# Nanobody swaps against an Aliikangiella Spx/MgsR protein

The target was the Spx/MgsR family RNA polymerase-binding regulatory protein from Aliikangiella.

Target sequence: MSNALQVYGIRNCDTVKKALKWLNENQLDTEFHDFKKESLPEAVVAEWFSQIDQKKLINRRGLTWRKLDDSQKALTEPSDLIPLIIENPTLVKRPVVFHQGVWSVGYDESDWQSRFL

Starting nanobody: EVQLVESGGGLVQPGGSLRLSCAASGVTSDDSTMGWFRQAPGKGREFVATHDGLDPNGRTNYADSVKGRFTISRDNAGNSVYLQMNSLRAEDTAVYYCLFATEYYSDDDDEYEYWGQGTQVTVSS

Folding the sequences together gives this model.
Amino acid sequence: MSNALQVYGIRNCDTVKKALKWLNENQLDTEFHDFKKESLPEAVVAEWFSQIDQKKLINRRGLTWRKLDDSQKALTEPSDLIPLIIENPTLVKRPVVFHQGVWSVGYDESDWQSRFL
Amino acid sequence: EVQLVESGGGLVQPGGSLRLSCAASGVTSDDSTMGWFRQAPGKGREFVATHDGLDPNGRTNYADSVKGRFTISRDNAGNSVYLQMNSLRAEDTAVYYCLFATEYYSDDDDEYEYWGQGTQVTVSS
Repeated sequence: MSNALQVYGIRNCDTVKKALKWLNENQLDTEFHDFKKESLPEAVVAEWFSQIDQKKLINRRGLTWRKLDDSQKALTEPSDLIPLIIENPTLVKRPVVFHQGVWSVGYDESDWQSRFL
Repeated sequence: EVQLVESGGGLVQPGGSLRLSCAASGVTSDDSTMGWFRQAPGKGREFVATHDGLDPNGRTNYADSVKGRFTISRDNAGNSVYLQMNSLRAEDTAVYYCLFATEYYSDDDDEYEYWGQGTQVTVSS
């Protein structure tokens, strides 16, 4: 893995755009992974569940969630949710960021200032 | 600023067909979803079908209750979506709402969603 910040998201997402702009303005070396263009690896999603509370990771308010059937909405275990996310990557809140062994989700400028600068 | 104009609803006998149309105006996006939800009296809005994106690789999704009977399509200009409804049943009676969504533009986990005014479909003898 490179020393660059790893950023997972969707290029046209407003929050991701703000996050990438902030990273660029602070001259932080980043690698962006657009999970609308590339499939999410199972191993990467498993790492997210190991470090991120699924209530923070999964968007249960958006269109992608609302079009799931009742059995899919009832899933709670990471082993069941991982394939659901791979099939429906827009369930994932973004950006998801990796830096120095730590995964996090969301753009939080004050947190990012303390962690990355 | 996106406006949606639905058409094609009406009264039809069981076993019949209808074709719904929806035209979006305003802002267009290659990464937008268009589709249909429906609402029967006394019930919440129910997912019917969606078409994700504008290109031939756009994914279609259908509610189990309509699979094999309904077909969603989207023109290549990207601003119109259609729902071909075959083998209609009384249970399909509802107001059908067109959806335009740009889920990629969410700032706070909320999607930008635009809804039409609805078109009535009535399936009755």

No measurements underlie the structures or binding outcomes described here; all are predictions.

## T33V+D109P+D110E

With T33V+D109P+D110E, computed binding went down sharply. In the starting parent, Thr33 lay against target Leu63, Asp110 formed a salt bridge with target Arg61, and Asp109 had no lasting partner. The mutant could not be placed reliably on the target, leaving the responsible swap unclear.

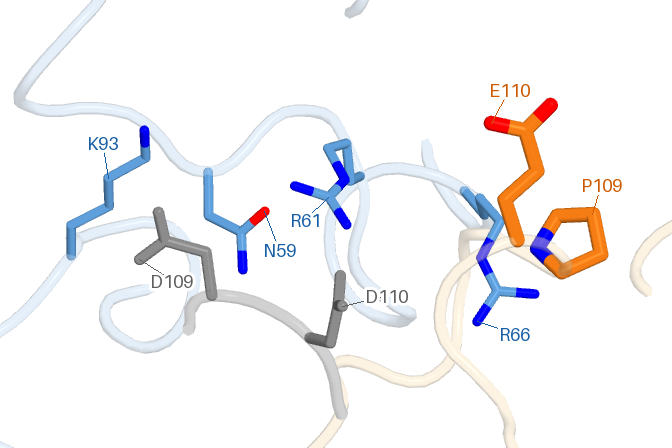
D109P and D110E overlaid on the parent's pose, with old side chains gray, new ones orange, and target Asn59, Arg61, Arg66 and Lys93 blue. Each close-up shows one of several predicted models, with close polar atoms joined by dashes; the text goes by what most predictions agree on, which may be fewer bonds.

## E103P

E103P sent computed binding far up, and this mutant became the parent. Glu103 had hydrogen-bonded to target Thr64 and, through its backbone, to target Arg94. Pro103 only grazed target Lys36, while binder Tyr105 gained contact with target Cys13. Proline restricts the backbone, so the benefit may have come from the shape of CDR3.

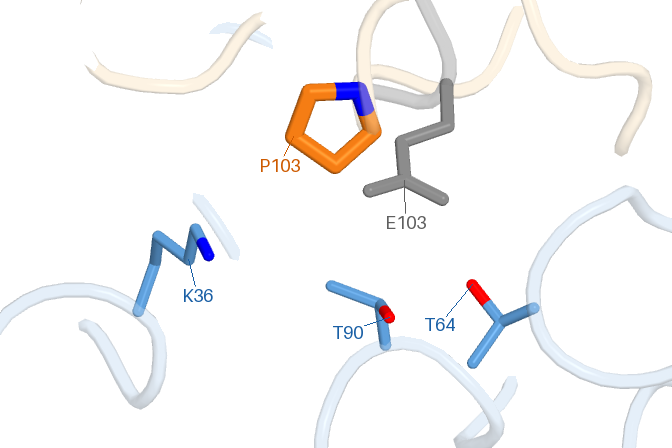
E103P with target Lys36, Thr64 and Thr90.

## P103R+Y104P+E113W

Computed binding fell steeply with P103R+Y104P+E113W. Arg103 formed a salt bridge with target Asp14, and Trp113 traded the bridge to target Arg66 for packing across Gly62, Leu63 and Arg66. Pro104 lost the tyrosine's contact with target Asn12. The pose moved, and binder Tyr105 lost its backbone hydrogen bond to target Asp14. The new contacts apparently could not repay the disruption.

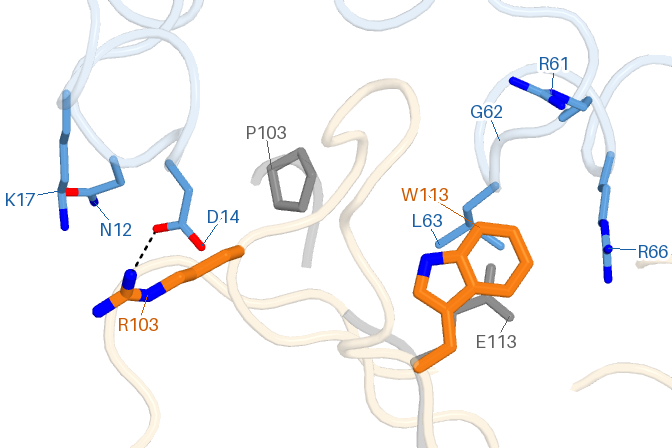
E113W and P103R with target Asp14, Gly62, Leu63 and Arg66.

## Y104M

Y104M alone took computed binding a long way down. Tyr104 had rested against target Asn12, whereas methionine merely brushed Asn12 and Asp14. Binder Glu111 also lost contact with target Leu63. A flexible chain seemed a poor substitute for the flat aromatic ring.

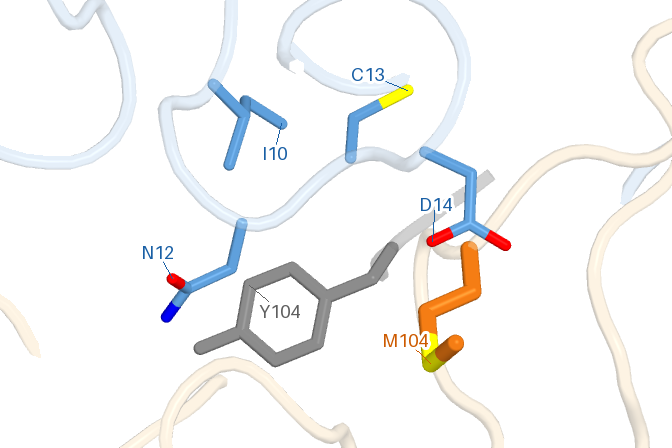
Y104M with target Ile10, Asn12, Cys13 and Asp14.

## T33V+D52E+D109P

For T33V+D52E+D109P, computed binding went up, and all three swaps were kept. Val33 preserved the contact with target Leu63, while Glu52 reduced a salt bridge with target Lys67 to a glancing contact. Pro109 settled against target Arg61 and Gly62, where aspartate had only skimmed the nearby surface.

In the altered pose, binder Asp31 and Arg59 gained salt bridges to target Lys36 and Glu87, respectively, and binder Asp107 escaped the like charge of target Asp14. These gains may have outweighed lost tyrosine contacts with target Asn12 and Cys13, and Arg59's approach to the positive target Lys67.

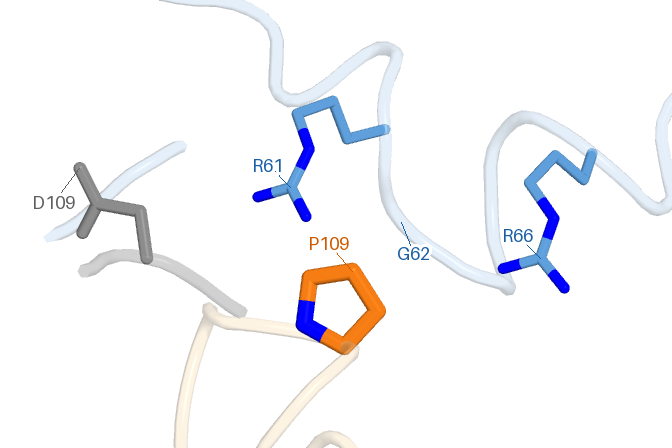
D109P with target Arg61, Gly62 and Arg66, the old binder overlaid on the new pose.

## D31E+T50Y+Y105K

D31E+T50Y+Y105K brought computed binding down. Glu31 kept the bridge to target Lys36 and added a hydrogen bond to Asn12, while Tyr50 expanded a marginal contact to cover target Leu63 and Lys67. Lys105 kept the backbone bond to target Asp14 and paired with its charge, but lost the packing against target Asn12 and sat near the positive target Lys17. That trade, or binder Tyr112's lost packing against target Leu63, may have been the cost.

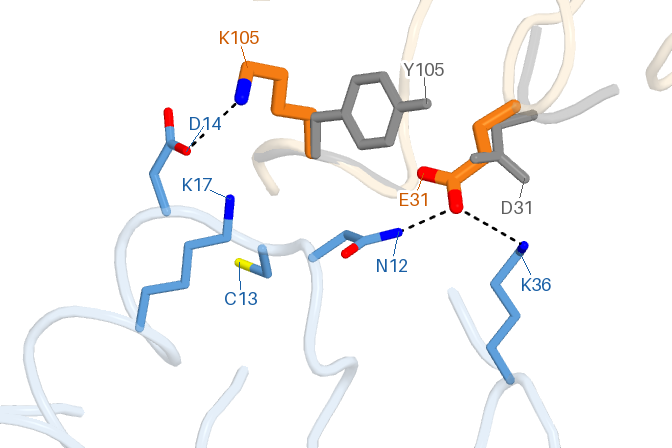
Y105K and D31E with target Asn12, Asp14, Lys17 and Lys36.

## P103G+Y104F+D107I+D108N

A large drop in computed binding followed P103G+Y104F+D107I+D108N, and no dependable pose emerged. In the parent, Pro103 and Asp107 hydrogen-bonded with target Arg94, Tyr104 touched target Ile10, Lys36 and Thr90, and Asp108 bridged to target Arg61. Loosening the loop with glycine and removing acids beside arginines were both plausible causes.

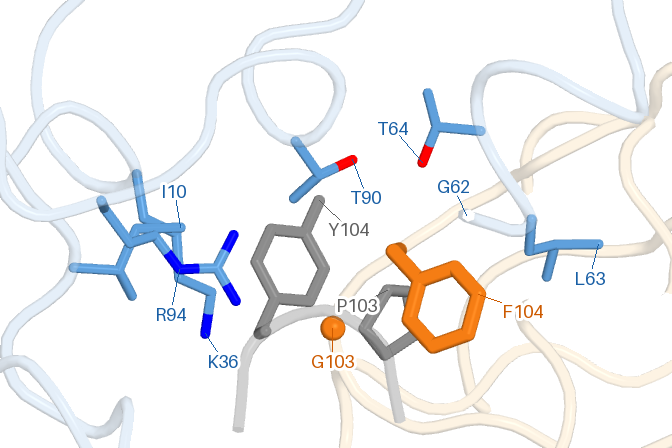
Y104F and P103G overlaid on the parent's pose, with target Ile10, Lys36, Thr90 and Arg94.

## A101S

With A101S, computed binding went far down. Ala101 had made only faint contact with target Leu63, and the mutant had no trustworthy placement. A hydroxyl may be unwelcome beside leucine, but so small a contact did not explain so large a loss.

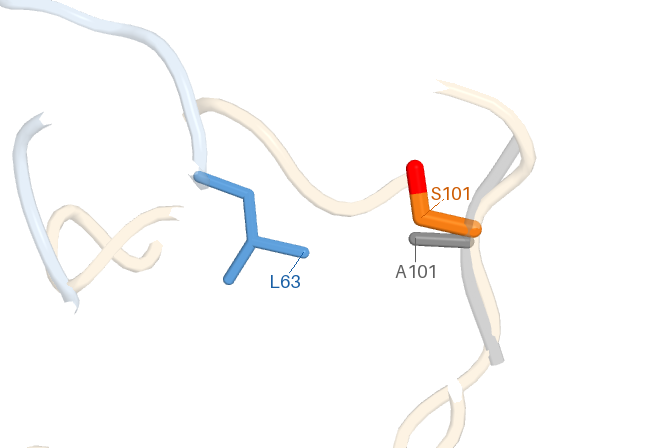
A101S overlaid on the parent's pose beside target Leu63.

## D31W+D107N+Y112V

Computed binding went down for D31W+D107N+Y112V. Trp31 lay against target Asn12 and Lys36 but gave up the salt bridge to the latter. Asn107 retained the aspartate's contacts and added a hydrogen bond to target Arg94. Val112 lost the tyrosine's packing and hydrogen bond with target Leu63, making positions 31 and 112 the likelier sources of the decline.

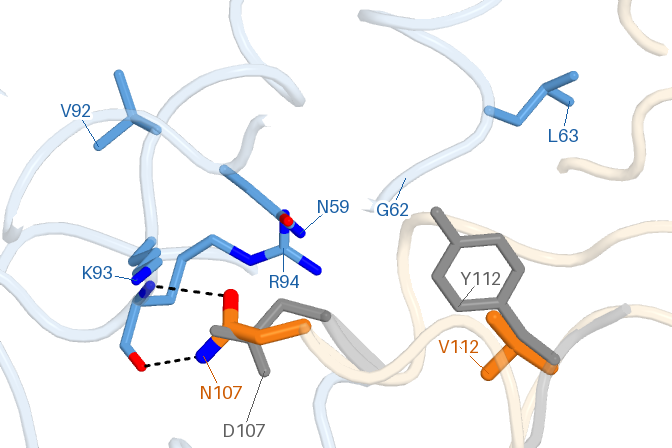
D107N and Y112V with target Asn59, Leu63, Lys93 and Arg94.

## L99M+D107N+P109T

L99M+D107N+P109T lowered computed binding greatly. Met99 still met target Leu63, and Asn107 kept the bonds to target Asn59 and Arg94. Thr109, however, lost proline's fit against target Arg61 and Gly62, and binder Asp108 and Asp110 lost their bridges to that arginine. Proline may have held these acids in position, although this mutant did not isolate it.

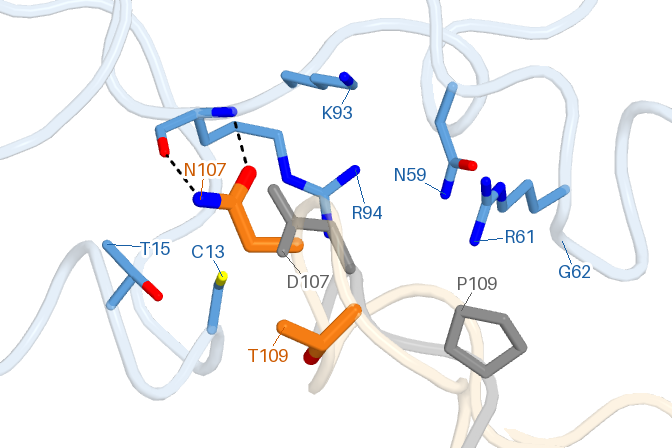
D107N and P109T with target Asn59, Arg61, Gly62 and Arg94.

## S29T+G53I+L54R+P56Y

S29T+G53I+L54R+P56Y moved computed binding up and became the parent. None of the original residues had a stable target contact, and among their replacements only Arg54 did, hydrogen-bonding to the backbone of target Glu87 and resting on Pro89. Binder Asp55 also gained a salt bridge to target Lys36, while Tyr104 left target Ile10. Arginine's long polar reach plausibly helped, but the other swaps may have contributed through loop shape.

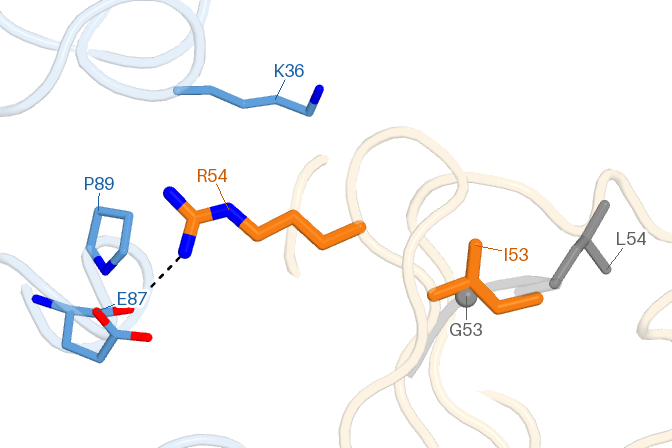
L54R and G53I with target Lys36, Glu87 and Pro89, the old binder overlaid on the new pose.

## G58T

After G58T, computed binding declined. Neither residue engaged the target steadily. Elsewhere, binder Glu113 gained a hydrogen bond to the backbone of target Leu63, while binder Tyr112 lost its packing there. The effect looked indirect, perhaps reflecting a need for glycine's backbone freedom in CDR2.

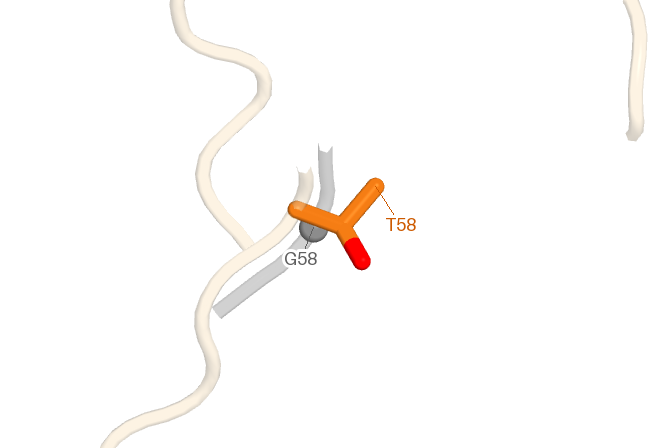
G58T, with no target residue near enough to draw.

## D55G+L99Y+Y104V+S106N

The D55G+L99Y+Y104V+S106N mutant showed a steep fall in computed binding. The parent had used Asp55 and Tyr104 against target Lys36, Leu99 against target Leu63, and the Ser106 backbone against target Arg94. Several anchors thus changed together, and without a credible pose the loss could not be traced.

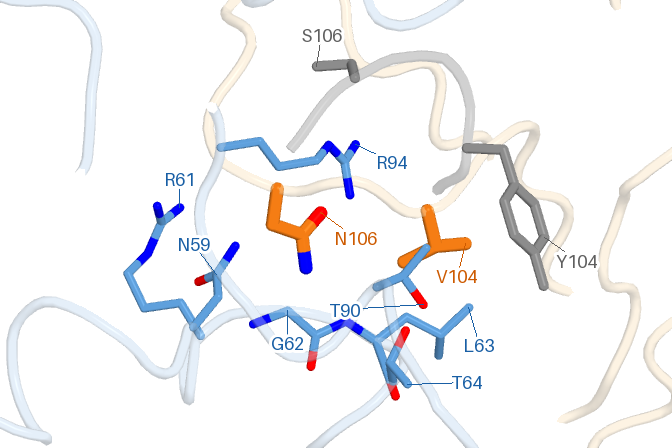
Y104V and S106N overlaid on the parent's pose, with target Asn59, Thr90 and Arg94.

## D31G+A101R+D107N

Computed binding dropped heavily with D31G+A101R+D107N, and the pose was uncertain. Gly31 removed the acid paired with target Lys36, Arg101 put bulk and charge where alanine had bordered target Leu63, and Asn107 removed a charge beside target Arg94. Every mutant containing D107N fared worse, but that swap never appeared alone.

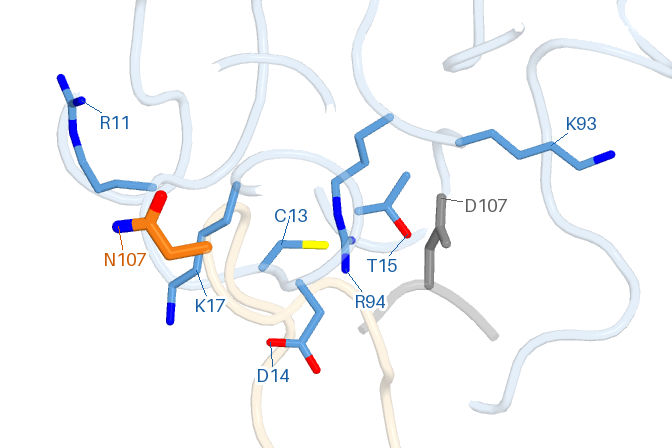
D107N overlaid on the parent's pose, with target Asp14, Thr15, Lys93 and Arg94.

## T50V+D55L+P103S+D110T

T50V+D55L+P103S+D110T drove computed binding sharply down. Val50 kept contact with target Lys67, but Leu55 and Thr110 forfeited salt bridges to target Lys36 and Arg61, and Ser103 lost proline's contacts with target Thr90 and Arg94. The binder shifted, and its Tyr105 let go of target Asn12 and Asp14, suggesting that the damage spread along the loop.

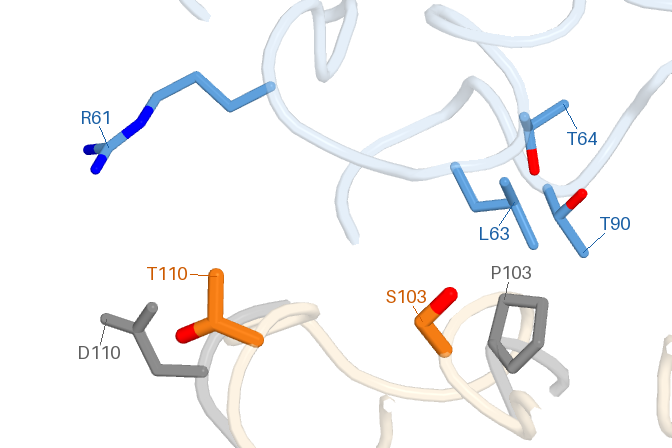
P103S and D110T with target Arg61, Leu63, Thr64 and Thr90.

## D31N+E52W+D108W

With D31N+E52W+D108W, computed binding went down substantially, and no reliable complex was modelled. The parent's Asp31 and Glu52 bridged to target Lys36 and Lys67, while Asp108 lightly touched target Arg61. Losing acids opposite these basic residues probably hurt, as might the tryptophans' bulk.

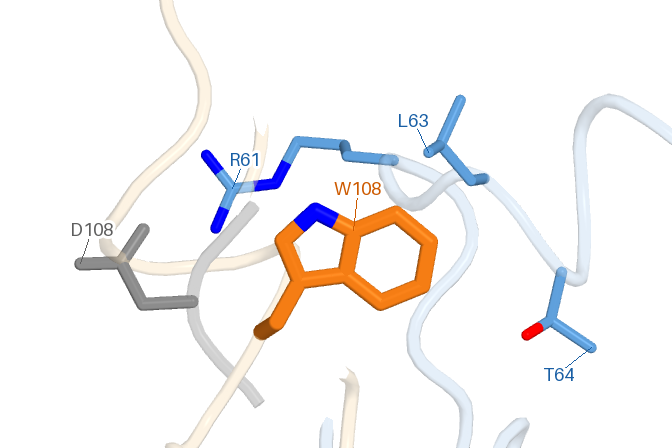
D108W with target Arg61, Leu63 and Thr64.

## S29T+T33V+D52E+G53I+L54R+P56Y+E103P+D109P

The best design combined E103P, T33V+D52E+D109P and S29T+G53I+L54R+P56Y. Its computed binding was far above that of the start, and its interface was confidently modelled.

Final sequence: EVQLVESGGGLVQPGGSLRLSCAASGVTTDDSVMGWFRQAPGKGREFVATHEIRDYNGRTNYADSVKGRFTISRDNAGNSVYLQMNSLRAEDTAVYYCLFATPYYSDDPDEYEYWGQGTQVTVSS

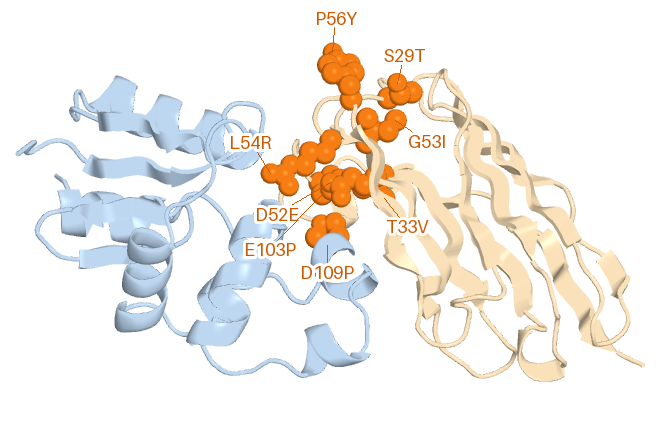
The whole final complex, with the target pale blue, the binder pale orange and side chains differing from the start as orange spheres.

## What the predictions favored

The predictions favored a binder that surrounded target Leu63 with nonpolar and aromatic side chains: Val33, Phe37, Leu99 and Tyr112. Binder acids met the target's basic residues, with Asp31 and Asp55 at Lys36, Glu52 at Lys67, Asp110 at Arg61 and Glu113 at Arg66. Binder Arg54 and Arg59 reached target Glu87.

In CDR3, they favored prolines at 103 and 109, tyrosines at 104 and 105, and a backbone placed to hydrogen-bond with target Asp14, Asn59 and Arg94. Single swaps gave the clearest support, preferring Pro103 to glutamate, Tyr104 to methionine, Ala101 to serine and Gly58 to threonine. The combined mutants argued against removing the prolines or contacting tyrosines, and against trading salt-bridging acids for bulk, even where the replacement made new contacts.